Our target was a Cys-tRNA(Pro)/Cys-tRNA(Cys) deacylase from Clostridiaceae, or possibly one domain of that protein. The site we will look at combined helices, strands and loops, including the end of the chain.

Here is the target sequence: MKKVKTNAMRLLEDQNIPYELLSFSLKADAITPEYIAEEIGKEVERIFKTIVTVGTSGNHYVFCLQIIEELDLKKAAKAAGEKSISLIDQRDLLKVAGYEKGGCSPVGMKKLYRTFYDAHALSFDRIIVSAGKRGYQIEVPVEGLLKATEGQTSDLLMETKSIFR

The binder was a nanobody of 118 residues, which began as: QVQLVEYGGGSVQAGGYLRLSCVASGSTSSIFVVGWYRQAPGKERELVASIASNGFTSYADSVKGRFTISRDNAKNTVYLQMNSLKPEDTAVYYCAAAEAGGRRFDYWGQGTQVTVSS

Predicted starting complex, target first:
């Protein structure tokens, strides 16, 4: 079996950030969040998707949130300081981020874009993001991901309330 | 601007139980996650349990099935029910809270001692 070493993994290793490589088969009829969680043996709530966006300014922004949740574009625009935010055209993902659809990691993109993690990431010591190749995930300390991406947390989900209200 | 105070620590025999409370005051409307951490002498602080504003809870492997985190929003309080306590659960337990926009847990309580004797 060929060893997998992505730009994301290389960057984490260069910064001495530990991670665990996980994989799942792409041969399933449907690649659902639940299928991925079962295949890698992890809680689905720890699996985060990476969404590349463009603001009215033309600048790109990266948002990471639980794979089972949906990004609130108004909250994303507020976090980024943009009038509005939209998903980039899928045809542009490789050019902008350097990753293919289904393999987009927040780590190791072509440029260091402003990166936002939904604040619920802080519920976990480690979360799971794409390794940068379809069928591969990496489990990484949240602290390490924030460092590696110079990221910040923000309120990004469509329905999020303070824990105390 | 957020204050956290832990209550309910103490000493119990192995197999016993304790319930910790974390009472939050101040500007609590921005708090999205509350976690319980513990630190035994000479060891690193570790996340034991957490609860997020969307209701999701998470537990360290060492406490799954024994500890339960919960909340009472009317009282600005998060609880940690600790059952089937073991001597290795002995530690200072800290409540910590995170705001959206922060990089880490920014608010910490002073801690409460839990001691489990065999």
């Amino acid at each position: 079996m060929k060893k997998v070493k992505t730009n994301a993994m290389r960057l984490l290793e260069d910064q001495n950030i530990p991670y665990e490589l996980l994989s799942f088969s792409l041969k399933a009829d449907a690649i659902t969040p639940e299928y991925i969680a079962e295949e890698i043996g992890k809680e689905v709530e720890r699996i985060f998707k990476t969404i590349v966006t463009v603001g009215t300014s033309g600048n790109h922004y990266v948002f990471c949130l639980q794979i089972i949740e949906e990004l609130d574009l108004k909250k994303a625009a507020k976090a980024a300081g943009e009038k509005s935010i939209s998903l980039i055209d899928q045809r542009d993902l490789l050019k902008v981020a350097g990753y293919e659809k289904g393999g987009c990691s927040p780590v190791g993109m072509k440029k260091l874009y402003r990166t936002f993690y939904d604040a619920h990431a802080l519920s976990f010591d480690r979360i799971i993001v794409s390794a940068g190749k379809r069928g591969y995930q990496i489990e990484v300390p949240v602290e390490g991901l924030l460092k590696a991406t110079e990221g910040q947390t923000s309120d990004l989900l469509m329905e999020t309330k303070s824990i105390f209200r | 601007q957020v204050q956290l105070v832990e209550y309910g620590g103490g000493s119990v025999q192995a197999g016993g139980y304790l319930r910790l409370s974390c009472v939050a005051s101040g500007s609590t409307s921005s708090i999205f996650v509350v976690g319980w951490y513990r630190q035994a002498p000479g060891k690193e602080r570790e996340l034991v349990a957490s609860i997020a504003s969307n209701g999701f809870t998470s537990y360290a492997d060492s406490v799954k099935g024994r500890f339960t985190i919960s909340r009472d929003n009317a009282k600005n309080t998060v609880y940690l029910q600790m059952n089937s306590l073991k001597p290795e659960d002995t530690a200072v337990y800290y409540c910590a809270a995170a705001e959206a926009g922060g990089r880490r847990f920014d608010y910490w309580g002073q801690g409460t001692q839990v001691t489990v004797s065999s």

Nobody measured binding here; every structure and every effect you will hear about came from a computer prediction. Residues are numbered sequentially along each chain, without an antibody numbering scheme. Each mutation was made in the binder, on the best design so far, which I will call the reference. Our initial reference, the starting nanobody, could not be placed on the target with confidence.

We began with R103G, in CDR3, where the arginine had no contacts we could trust. The predicted effect was neutral for binding, and the mutation was not kept. The mutant's placement was uncertain too, leaving no interface to interpret.

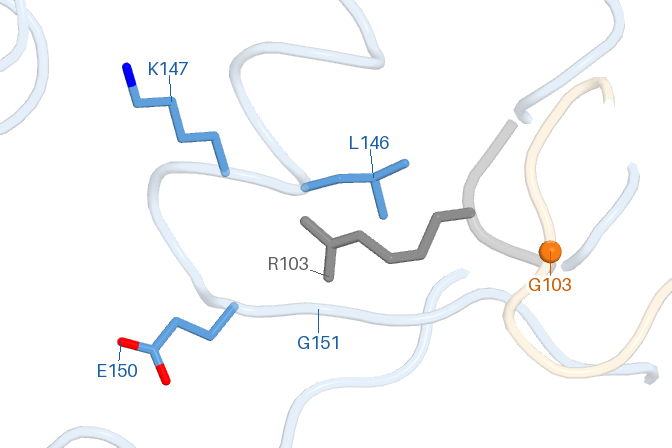
R103G is shown near target L146, K147, E150 and G151, with the old side chain in gray, the new residue in orange and the target's residues in blue. In every panel, a dashed line is a polar contact in that particular model; the text goes by what most predictions agree on, which may be fewer bonds.

R103K kept the positive charge at that same unplaced position. This mutant's computed binding was on par with the reference, and it too lacked a reliable pose. Arginine stayed.

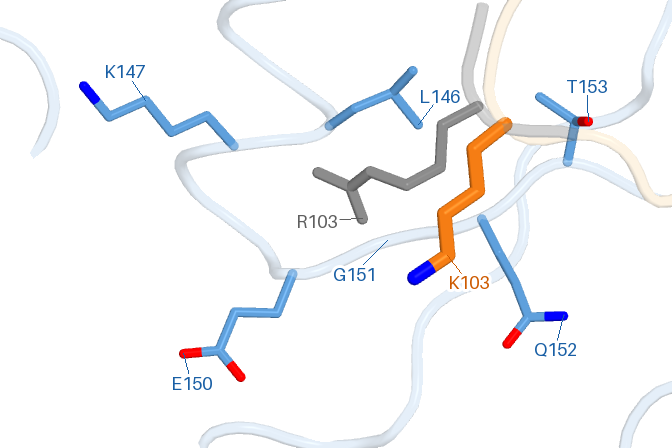
R103K is shown with target L146, K147 and E150 through T153.

Y59P replaced a CDR2 tyrosine whose partners were likewise unknown. When proline went in, predicted affinity held about level. The binder still had no convincing position on the target, and the reference was unchanged.

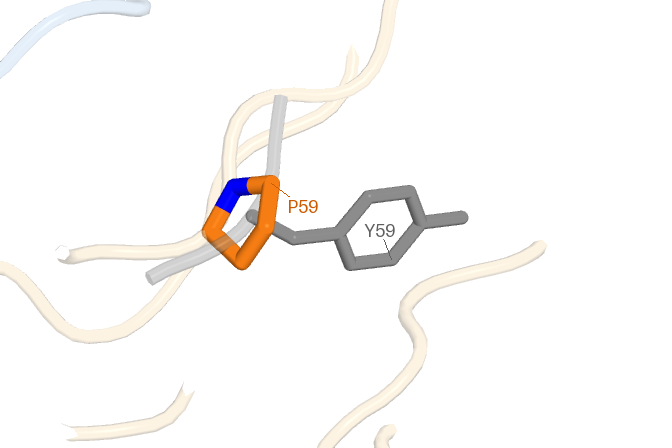
Y59P is shown with no target residue near enough to draw.

N54D turned a CDR2 asparagine, also without dependable contacts, into aspartate. This binder far outperformed the reference in predicted binding and took its place. A credible pose now emerged, with binder D54 hydrogen-bonded to H120 on a target helix. Aspartate has nearly the shape of asparagine, so its negative charge probably made it a better partner for the histidine.

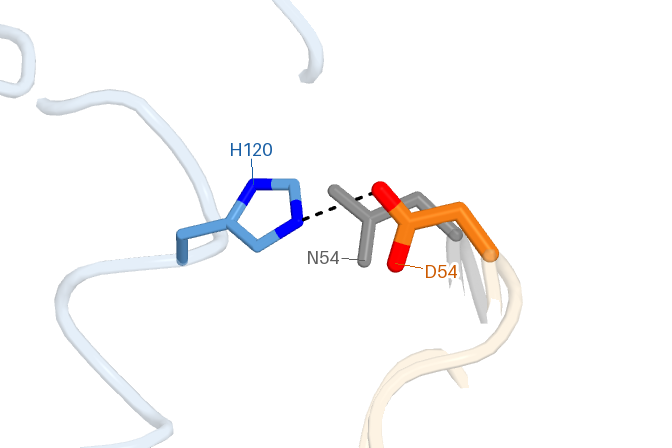
N54D is shown with target H120, the old binder laid onto the new pose.

R103S removed an arginine that, in this pose, lay against target L146 and hydrogen-bonded to the backbone of G151. Modelled binding came out weaker, so the reference stood. The serine only grazed target L146 and T153, and may have been too small to make useful contact.

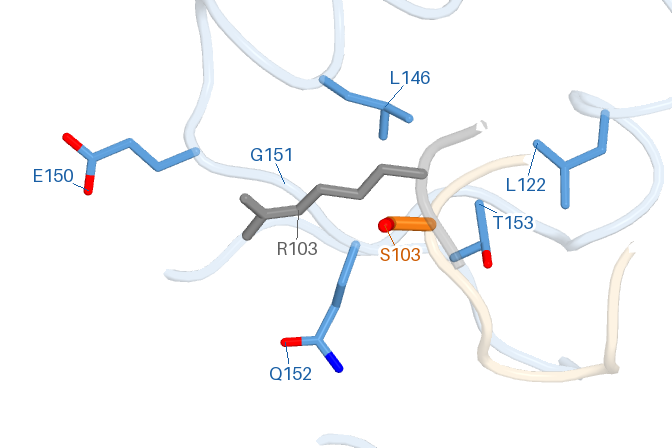
R103S is shown with target residues including L146, G151 and T153.

A52N enlarged a CDR2 alanine that lightly brushed target H120 and S123. Our calculations indicated that it strongly disfavored complex formation, and it was dropped. The binder could no longer be placed reliably, which suggested little room for a larger, polar group so close to the target helix.

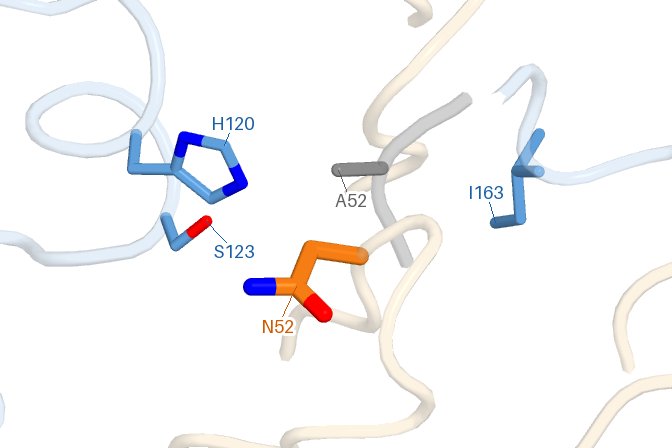
A52N is shown with target H120, S123 and I163.

G101S added a side chain to a CDR3 glycine whose backbone hydrogen-bonded to target T153. The predicted effect was favorable, and N54D+G101S became the reference. The serine lost that bond and only skimmed target T153 and S154, but binder R103 gained contact with target Q152. The benefit may have been indirect, with a less flexible residue helping to shape the loop.

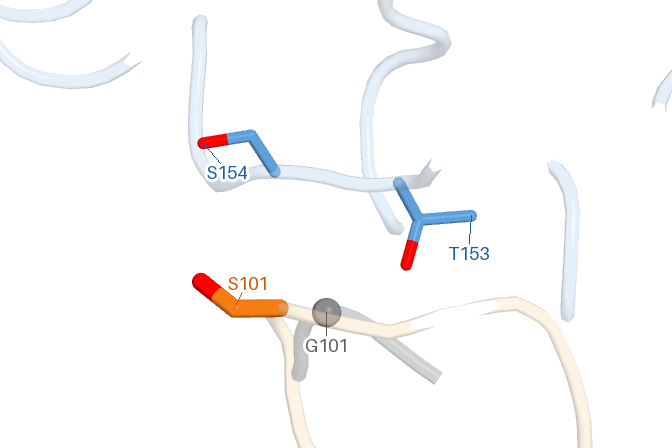
G101S is shown with target T153 and S154.

D54V put a hydrophobic branch in place of the aspartate that rested against target H120 and hydrogen-bonded to it. This mutant's computed binding was far weaker than the reference's, so aspartate stayed. Valine found no lasting partner, and its neighbors rearranged. Binder F32 traded target A119 for D155 and S162, binder V33 moved from target L122 to S123, and binder F56 lost target S123. With both asparagine and valine faring so much worse, the carboxylate looked like an anchor for this region.

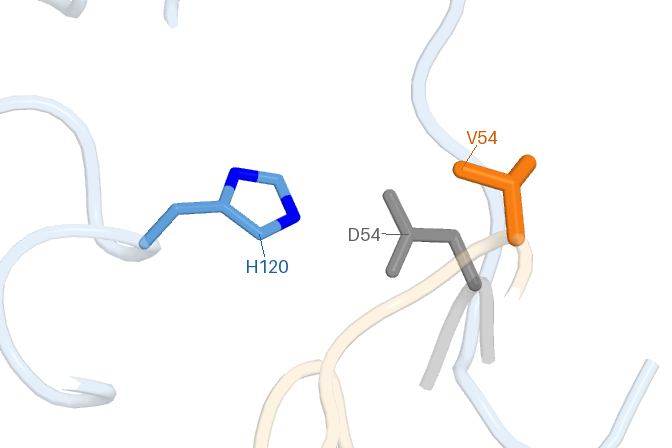
D54V is shown with target H120.

E99S shortened a CDR3 glutamate that made only glancing contact with target L122 and T153. When serine went in, predicted affinity fell, and the mutation was discarded. The same faint contacts remained, so they did not explain the loss.

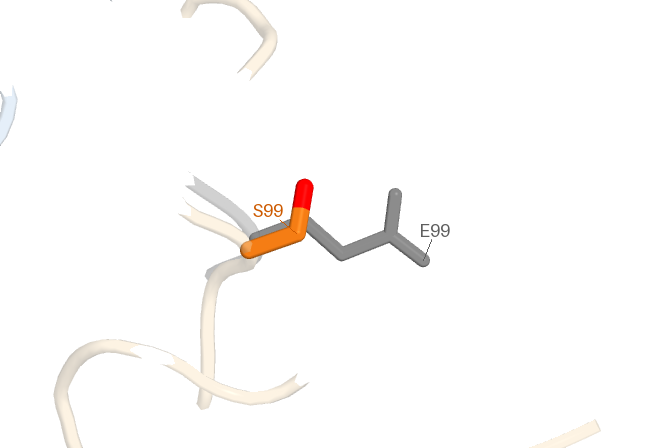
E99S is shown with no target residue close enough to include.

F32W enlarged a CDR1 phenylalanine that sat against target A119 and H120. This binder underperformed the reference in modelled binding and was set aside. Tryptophan kept those partners and also reached target T160. Its bulkier ring perhaps fitted less comfortably despite the added contact.

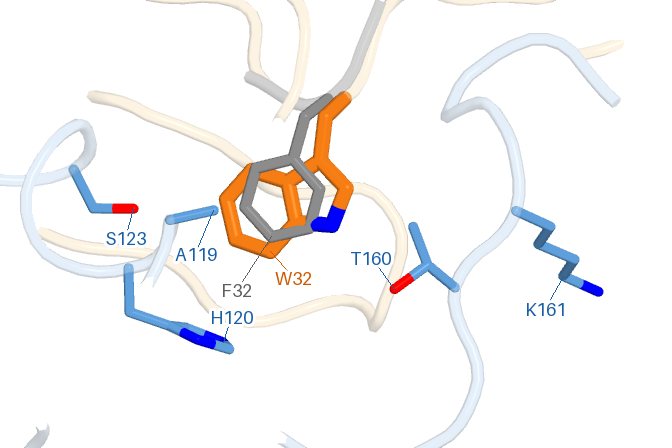
F32W is shown with target residues including A119, H120 and T160.

E99A returned to the glutamate at the fringe of target L122 and T153. With alanine, predicted binding came out far weaker, and glutamate was retained. Again the contacts were unchanged and offered no explanation. Possibly a polar side chain here supported the binder's own loop, a role serine could partly fill and alanine could not.

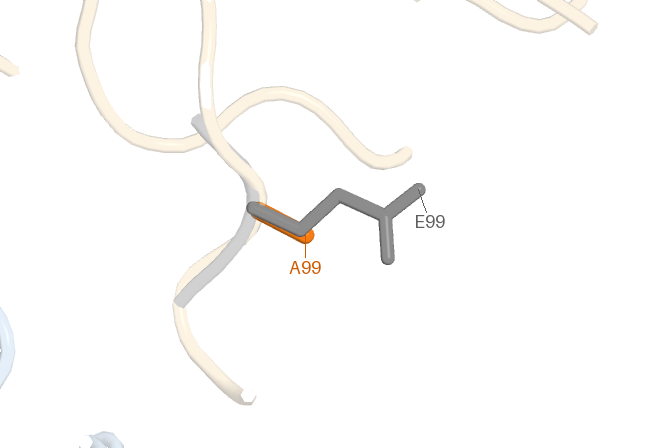
E99A is shown with no target residue within drawing range.

F32P exchanged the ring lying against target A119 and H120 for proline. Our calculations indicated that this heavily disfavored the complex, and the reference stood. Proline kept target A119 but lost H120, and a new salt bridge between binder R104 and target E143 did not compensate. Losing the aromatic contact with histidine was a likely cause, and proline may also have strained the loop.

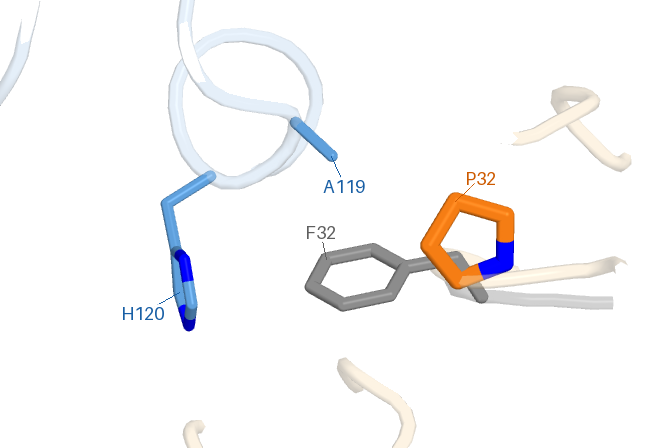
F32P is shown with target A119 and H120.

S58F placed a large ring where a CDR2 serine nestled against target F124. The predicted effect was very unfavorable, and serine stayed. The phenylalanine touched target R46 and S123 as well as F124. I would read that as probable crowding in a space suited to a small polar residue.

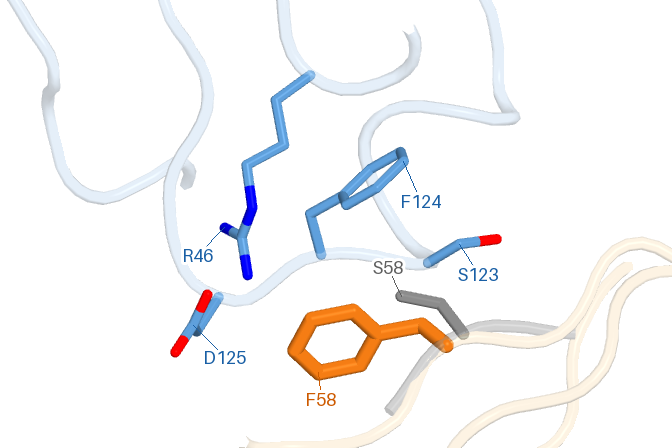
S58F is shown with target R46, S123, F124 and D125.

F105Y added a hydroxyl to a CDR3 phenylalanine that leaned on target L122. This mutant's computed binding was stronger, making N54D+G101S+F105Y the reference. Tyrosine preserved the contact and hydrogen-bonded to the backbone of target L122, although binder V33 lost its hold on that leucine. The gain plausibly came from satisfying a backbone polar group while keeping the ring against a hydrophobic side chain.

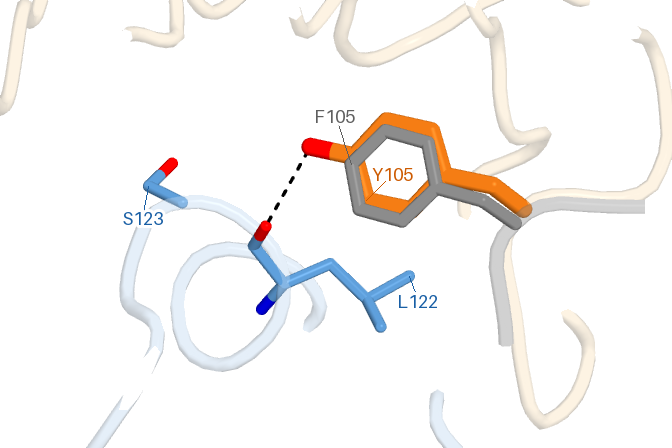
F105Y is shown with target L122 and S123.

I31H changed a CDR1 isoleucine that lay against target I163 and F164, while its backbone hydrogen-bonded to target S162 and the backbone of I163. When histidine went in, predicted affinity dropped, so isoleucine was retained. The pose shifted, with histidine instead contacting target R165 and bonding to its backbone. Binder L47 lost target D125, and binder R103 lost target G151 and Q152. The hydrophobic part of the target's tail apparently needed a hydrophobic partner to keep the binder aligned.

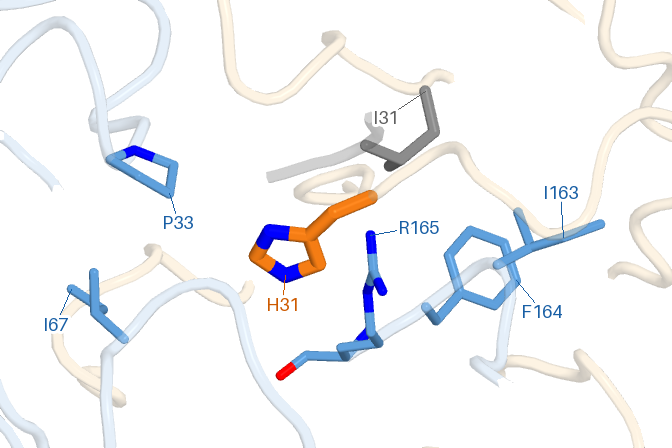
I31H is shown with target residues including I163, F164 and R165, the old binder laid onto the new pose.

S29D introduced a charge at a CDR1 serine whose backbone hydrogen-bonded to target S162. This binder roughly matched the reference in modelled binding and did not replace it. Aspartate made only slight contact with target S162 and R165, suggesting that the original bond was dispensable or its loss was offset.

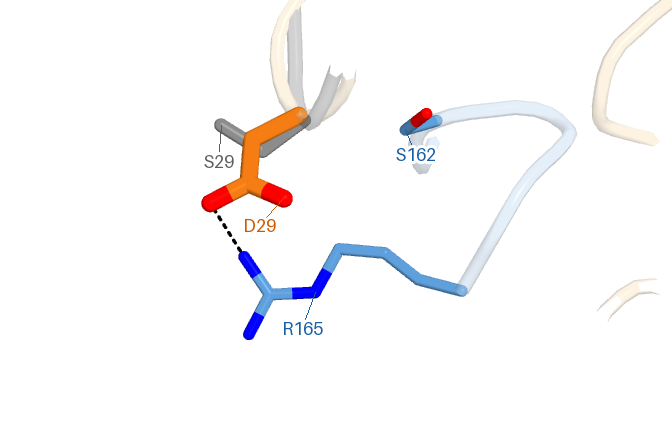
S29D is shown with target S162 and R165.

F32L put an aliphatic side chain in place of the phenylalanine, which by now contacted target A119, H120 and T160. Predicted binding came out far weaker, and phenylalanine stayed. Leucine touched target A119, D155 and T160 but, like proline, missed H120. Binder F56 also lost target H120, and binder A100 lost its backbone bonds to target T153 and S154. New contacts from binder R103 to target T153, and from binder R104 to target E143 and L146, did not make up the difference. Hydrophobicity alone seemed insufficient here.

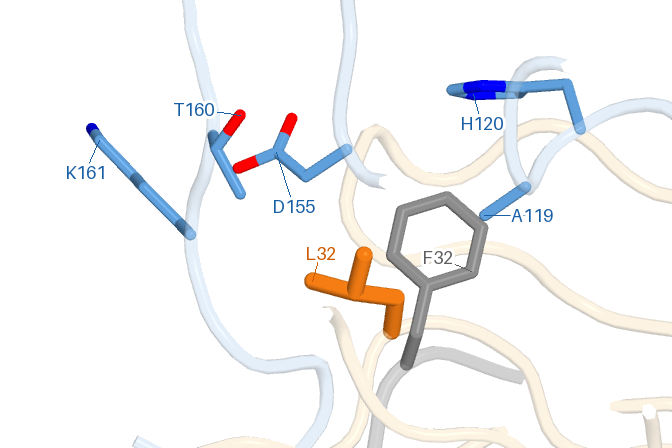
F32L is shown with target A119, H120, D155, T160 and K161.

R103T replaced the arginine that now hydrogen-bonded to the backbone of target G151 and rested on Q152. Our calculations indicated that it was about neutral toward complex formation, and the reference was kept. Threonine gave up the bond but held on to target Q152, which may have been enough. Serine had fared worse, though in an earlier reference, so the comparison was not direct.

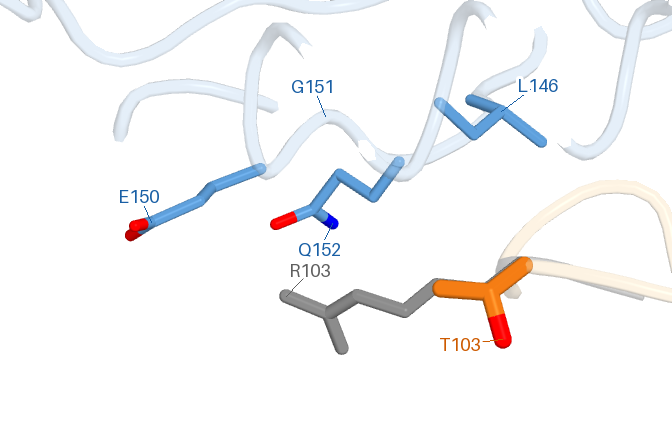
R103T is shown with target L146, E150, G151 and Q152.

The best design overall was therefore N54D+G101S+F105Y, with a confidently modelled interface and far better predicted binding than the start. Its sequence was: QVQLVEYGGGSVQAGGYLRLSCVASGSTSSIFVVGWYRQAPGKERELVASIASDGFTSYADSVKGRFTISRDNAKNTVYLQMNSLKPEDTAVYYCAAAEASGRRYDYWGQGTQVTVSS

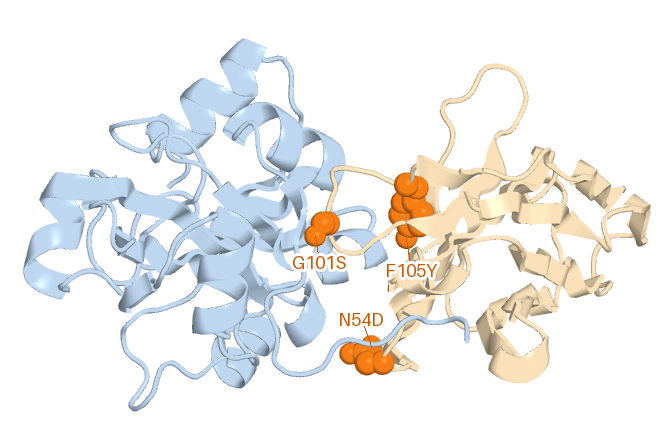
The whole final complex is shown with the target in pale blue, the binder in pale orange and the side chains that differ from the start as orange spheres.

So what did this target want from a binder? Around target H120, the predictions favored aspartate at binder position 54 and phenylalanine at 32, where a larger ring did worse and nonaromatic replacements did far worse. Near target S123 and F124, they favored small side chains, alanine at binder position 52 and serine at 58. Target L122 was better served by tyrosine at binder position 105, offering both a ring and a hydrogen bond.

Along the target strand from Q152 to S154, the modelled interface used backbone bonds from binder A100 and G102. In that binder loop the predictions preferred serine at 101 and glutamate at 99, and accepted arginine or threonine at 103. The target's tail residues I163 and F164 lay against a largely hydrophobic binder surface that included I31, V34, I51 and V78, although only I31 was varied.

The predictions argued against adding bulk at binder positions 52 and 58, removing the acids at 54 and 99, or making position 31 polar. They favored modest changes that suited the local chemistry, and simply touching more of the target was no guarantee of better predicted binding.